Our target was the ATP-PPase domain of glutamine-hydrolyzing GMP synthase from Petrotoga mobilis.

Target sequence: WTLMDFVENKIKEIKDTIGDKKAIIALSGGVDSSVAAVLTHRAIGNNLKAIFVNHGFLRMNEVEEVESTFRDYMGLNLTTVDAQERFLSKLKGVTDPEQKRKIIGEEFIRVFEQEAKKEEGCEYLIQGTIYSDVIESAKSGKKTFKIKSHHNVGGLPEDIDLKIVEPLKELFKDEVRSVGEILGLPREILYR

Starting minibinder: MFSFSIFRYDKGLLIFIDGDVFFRRNGKIYYLVSFSDIDDETSIFIFKDEDGNKIKQPVFFERR

Predicted complex (target, then binder):
């Protein structure tokens, strides 16, 4: 039993779950979202829409690197959203680092929601969440736990009505990188 | 590094972005101010919007 077998079985599982429906992912240029996007692309092809948000704080040439790697080389259905002016206008006059992070996070959520709504017939959100995500554990103080979605009986406001798929949640970080190598992702992405 | 995770809750969406925590409800975005553990499986997260309005959201965990 190998990571190659895991990859093949996961591709089949993703295809069985999503079928011919559409899915969306926020492509960050980080290892987790990159591996999740490429793995899902292997399963459902162009039915996956990858959204890459240019908020204006990217590394030099990062937009070109993401587009050449994921669109041109890996063949993903990628949309780069030029949101630089939106983020700049929201951050004008803001000097407090804590306040900047709040504004950036809020604006990212709004941009992603707007882009997701443009995708008619999209039913799934792909995310690269893994159990070893220290951020989730450190925030809650529950290092051996994962956060779970929770729905009680009753209606929810319909802000985003997508089913969530987490193809990498069983993997540790080193395993995610190994899967990325199997999928042909460049080492520059995997070991940033 | 960038991470983006969403968890559906009865009152809205719990959203993680690079270690920052947000709650999306009824067209508004709230940000995490504090939290306290009730037990091993439940914490109360306190969120605040730009106008200072607060919400309390129980967040649920499972052991892995």

Every structure and every change in binding here was predicted by computer rather than measured.

## Mutant 1: I6V+L13Y+R64Q

We first compared I6V+L13Y+R64Q with the starting design, and the computed outcome was strongly positive for binding. On the binder's second strand, L13 had simply rested against target I160. Tyrosine lay against target L156 and added hydrogen bonds to the backbone of I160 and L162, which a leucine side chain cannot make.

At the binder's tail, Q64 gave up target Y131, but removed a positive charge beside K146 and paired its backbone with T144. On the first strand, V6 kept the old contacts and added target I164. Any of the three could have helped, and together they became the parent, the design on which the next mutants were built.

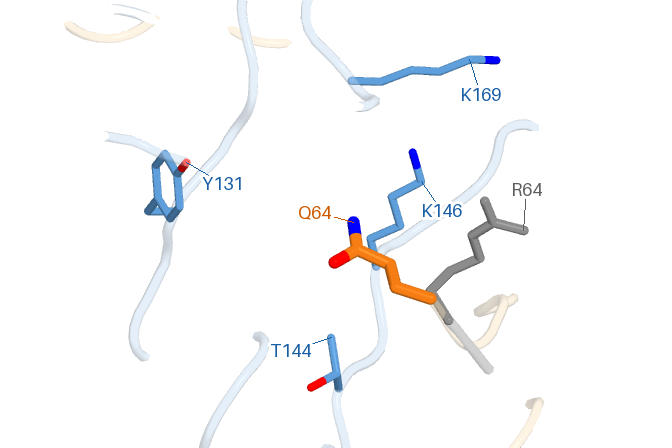
R64Q near target Y131, T144, K146 and K169, with the old side chain in gray, the new in orange and target residues in blue. In every panel, a dashed line is a polar contact in that particular model; some don't hold up in repeat predictions, and the text doesn't count them.

## Mutant 2: M1S+R8S+R25N

Against the target, M1S+R8S+R25N probably performed worse than the parent in the prediction. Binder R8, on the first strand, had formed a salt bridge with target D161 and a hydrogen bond to the backbone of G154. Serine preserved the backbone pairing but reached neither partner. That was a plausible cost, though S1 also shifted from target G30 to G29, and N25 lost a glancing contact with target E158.

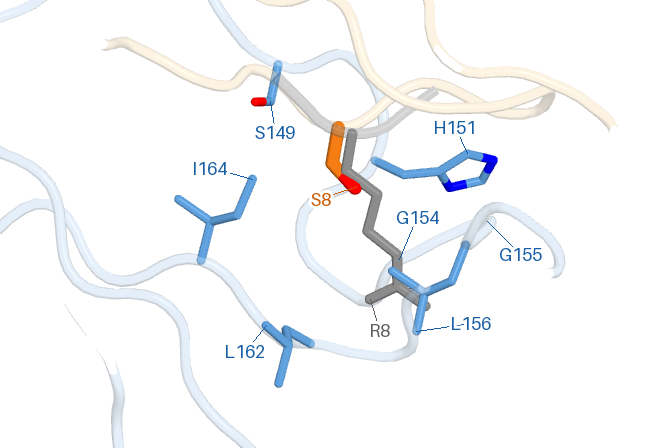
R8S among target S149, H151, G154, L156 and L162.

## Mutant 3: F60E

F60E left the design an about equally good predicted binder, and was not kept. On the binder's sixth strand, glutamate retained the backbone pairing and packing with target K148, while packing against target H150 gave way to a hydrogen bond. This polar patch apparently accepted either an aromatic ring or an acid.

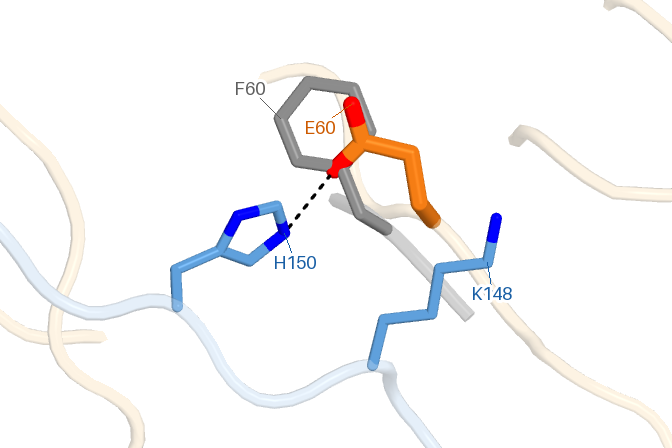
F60E beside target K148 and H150.

## Mutant 4: R8Y

Given R8Y, the expected binding was greatly diminished. The tyrosine found plenty of hydrophobic company in target V153, L156, P157, L162 and I164. However, arginine's links to target D161 and G154 disappeared, as did the hydrogen bonds from binder D10 to target H150 and N152. This single substitution suggested that extra packing could not replace the polar network along that loop.

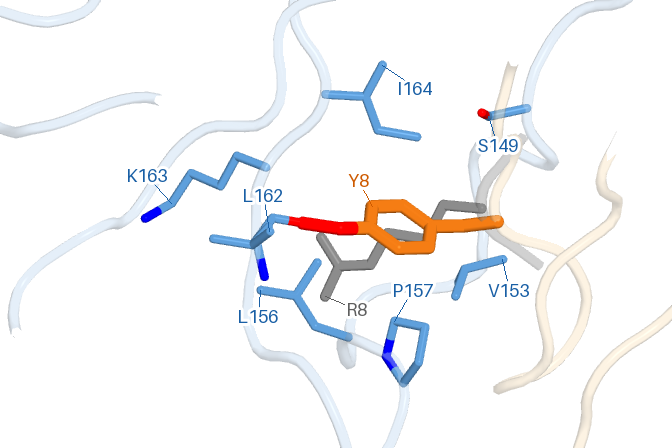
R8Y among target V153, L156, P157, L162 and I164.

## Mutant 5: R8P

With R8P included, the binder was predicted to underperform the parent, though with some doubt. Proline still paired with the backbone of target H150 and touched H151 and I164. The bond to target S149 was gone, consistent with proline's missing amide hydrogen. Like serine and tyrosine, it also lacked the links to target D161 and G154, so that shared loss seemed a likely cause.

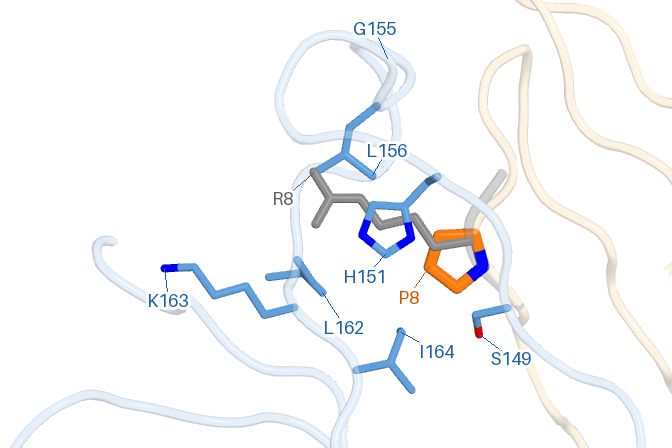
R8P near target S149, H151, L162 and I164.

## Mutant 6: K11Y+Y13I+F35M

The prediction for K11Y+Y13I+F35M amounted to a probable setback. Binder I13 lay against target G155, L156 and E158, but had no hydroxyl to bond with the backbone of I160 and L162. Binder Y11 found no stable partner, and M35, on the fourth strand, kept target V134 and A138 while losing S137. The missing hydroxyl was a reasonable suspect, but its effect was not isolated.

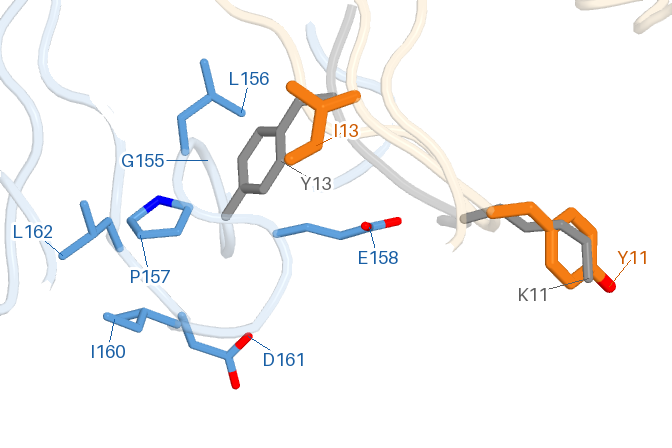
Y13I and K11Y along the target loop from G155 to L162.

## Mutant 7: V6Q+D20Y+I29F

Computed against the parent, V6Q+D20Y+I29F came out strongly negative for binding. Q6 put a polar amide beside hydrophobic target L125 and lost I164. On the third strand, Y20 exchanged a salt bridge with target R101 for hydrogen bonds and packing with E98 and R101. On the fourth, F29 held target E106 and I109 but lost R110. Both the polarity mismatch and the lost charge pair could have hurt.

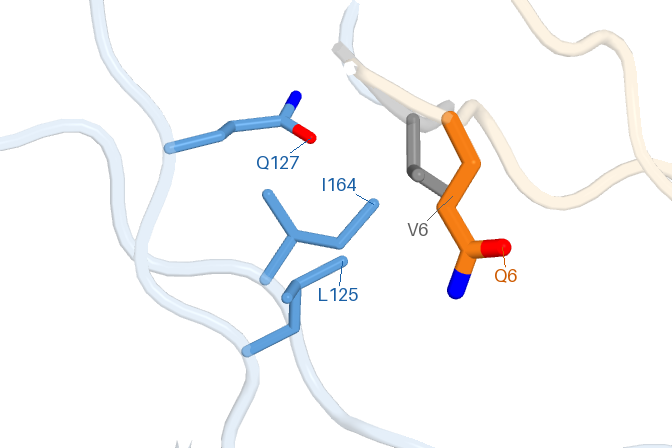
V6Q beside target L125, Q127 and I164.

## Mutant 8: D40E

The D40E mutant probably fared worse than the parent in the modelling. In this binder loop, either acid made a backbone hydrogen bond to target K139 and leaned on F145. Some contacts shifted near the binder's N-terminus, but nothing local explained why one extra methylene should matter.

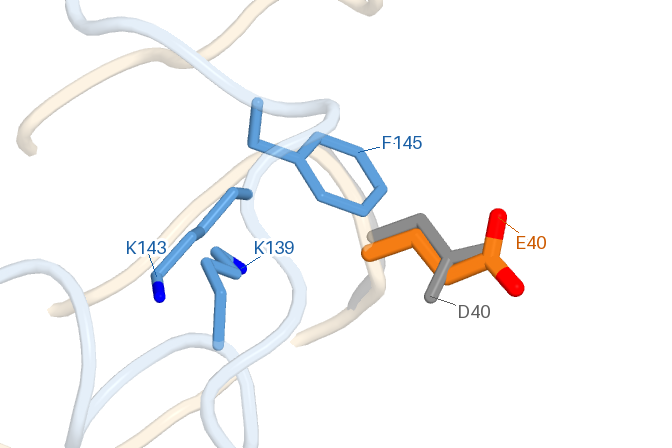
D40E near target K139, K143 and F145.

## Mutant 9: F22Y

F22Y left us with a weaker predicted binder. From the third strand, F22 had lain across K102, G105 and I109 of a target helix. Tyrosine gained a hydrogen bond to the backbone of target R101 but lost K102, and binder D20 stopped packing against R101. Accommodating the hydroxyl may have disturbed a close fit over the helix's glycine.

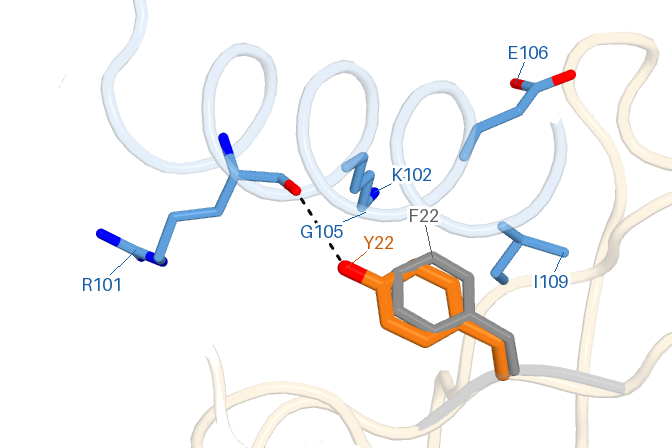
F22Y against target R101, K102, G105, E106 and I109.

## Mutant 10: G27H

With G27H, the expectation was that binding had probably diminished. This binder loop glycine had only grazed target R110 and E158, whereas histidine made a hydrogen bond to D159. The new contact did not explain the result. Glycine allows backbone angles that other residues find costly, and the loop may have needed that freedom.

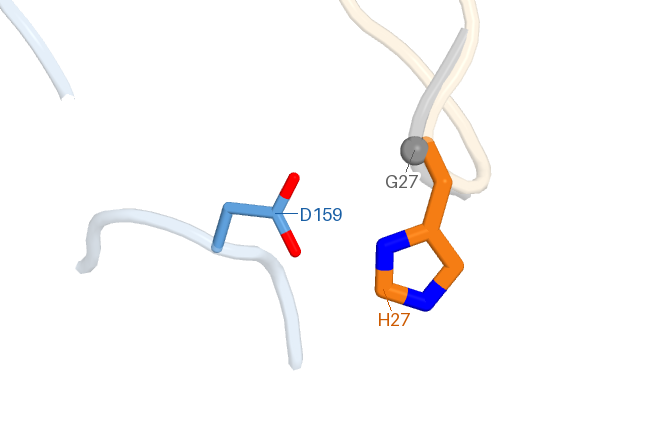
G27H beside target D159.

## Mutant 11: K11N

Carrying K11N, the design was predicted to outbind the parent, and it became the new parent. In the loop between the binder's first two strands, lysine had brushed target L156, and asparagine only brushed L156 and E158. Such faint contacts offered little explanation. Asparagine often suits turns, so the benefit may have come from the binder's own shape.

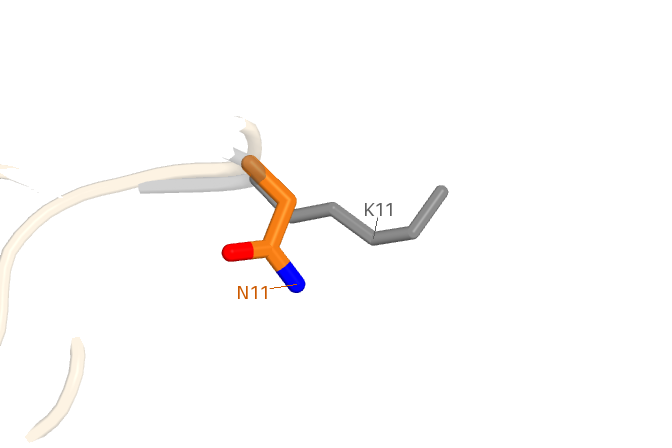
K11N, with no target residue close enough to be drawn.

## Mutant 12: V6I+D10T+Y13L

The computed verdict on V6I+D10T+Y13L was a large setback. Binder I6 made the same contacts as valine. L13 still touched target L156 but lost the hydrogen bonds to I160 and L162. In the binder loop, T10 engaged target N152 but let go of H150 and H151, and nearby binder R8 lost its backbone bonds to target S149 and H150. The hydrogen-bond network seemed to matter again, although the blame could not be divided among the substitutions.

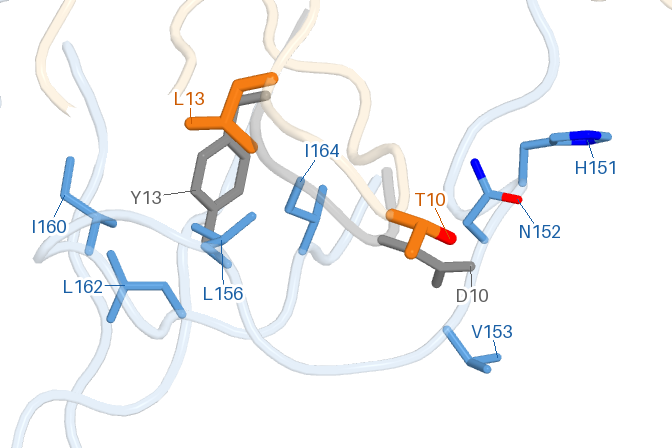
D10T and Y13L near target H151, N152, L156, I160 and L162.

## Mutant 13: I17Y

When I17Y was computed against the parent, the outcome was positive for binding, and it was carried forward. On the second strand, I17 had touched target G105, F108 and I109. Tyrosine kept the first two and reached I104 in place of I109, while binder F2 gained backbone pairing with target S28. The hydroxyl showed no hydrogen bond to the target, so the broad ring may simply have fitted this helix face better.

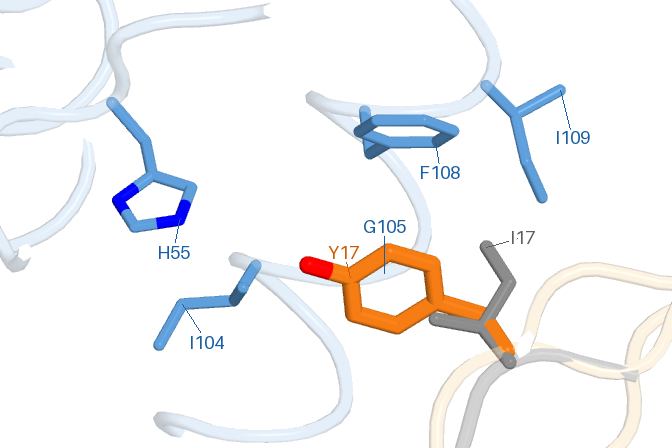
I17Y among target H55, I104, G105, F108 and I109.

## Mutant 14: E62D

The E62D mutant performed on par with the parent in the prediction, and was not adopted. On the binder's sixth strand, aspartate retained the backbone pairing with target K146. It lost packing against that lysine but gained a salt bridge with target K148, and the two changes may have offset each other.

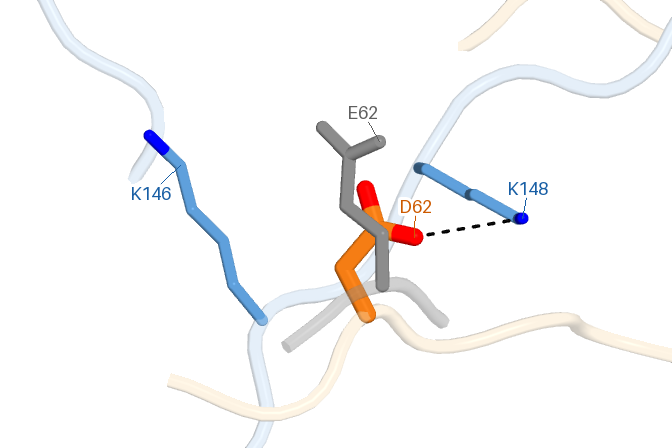
E62D beside target K146 and K148.

## Mutant 15: M1H

M1H made the design a weaker binder, as modelled. The N-terminal methionine had covered target G29 and G30, whereas histidine touched only G29. A flexible, nonpolar chain may have followed this glycine-rich loop better than a rigid ring. New hydrogen bonds from binder Y31 and S43 to target E106 and A138 apparently did not compensate.

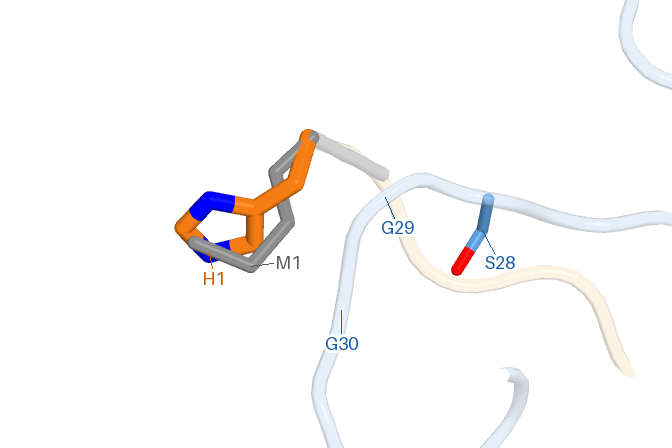
M1H beside target S28, G29 and G30.

## What this target wanted

The best design was mutant 13, which carried I6V+K11N+L13Y+I17Y+R64Q and was predicted to bind far better than the start.

Final sequence: MFSFSVFRYDNGYLIFYDGDVFFRRNGKIYYLVSFSDIDDETSIFIFKDEDGNKIKQPVFFERQ

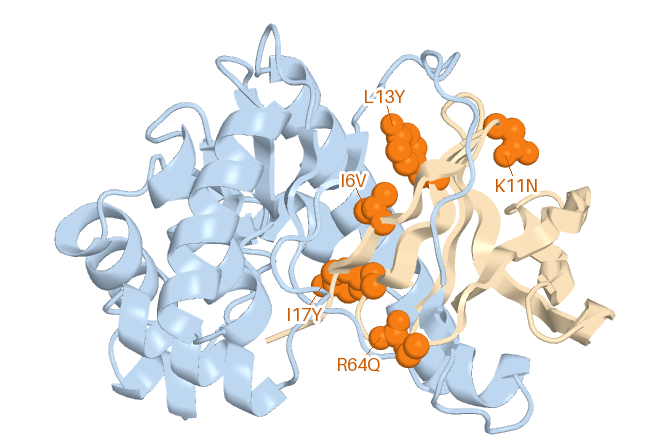
The final complex, with the target in pale blue, the binder in pale orange and side chains that differ from the start as orange spheres.

So what did the predictions favor? First, they favored polar partners for the target loop from S149 to L162. Binder R8 supplied a long, positive side chain for target D161, while D10 and Y13 bonded to the target's backbone. The evidence was most direct for R8, since the other two changed only in combination.

Second, they favored nonpolar surfaces against the target helix around G105 and F108, with tyrosine at binder position 17 and plain phenylalanine at 22. Binder F2, F4 and I15 also packed there, though they were never varied. Elsewhere, the best design kept hydrophobic V6 against target L125 and I164, acidic D20 against target R101, and flexible M1 over the target's glycine-rich loop.

Third, the binder's last strand and tail paired backbones with target T144, K146 and K148, and positions 60 and 62 tolerated the substitutions tried. In the binder's loops, the predictions favored asparagine at 11, and probably glycine at 27 and aspartate at 40.

They argued against replacing R8 or putting histidine at position 1 and, less directly, against removing the Y13 hydroxyl or making position 6 polar. They also warned against trusting a new contact for its own sake: R8Y and F22Y both made new contacts, and both weakened predicted binding.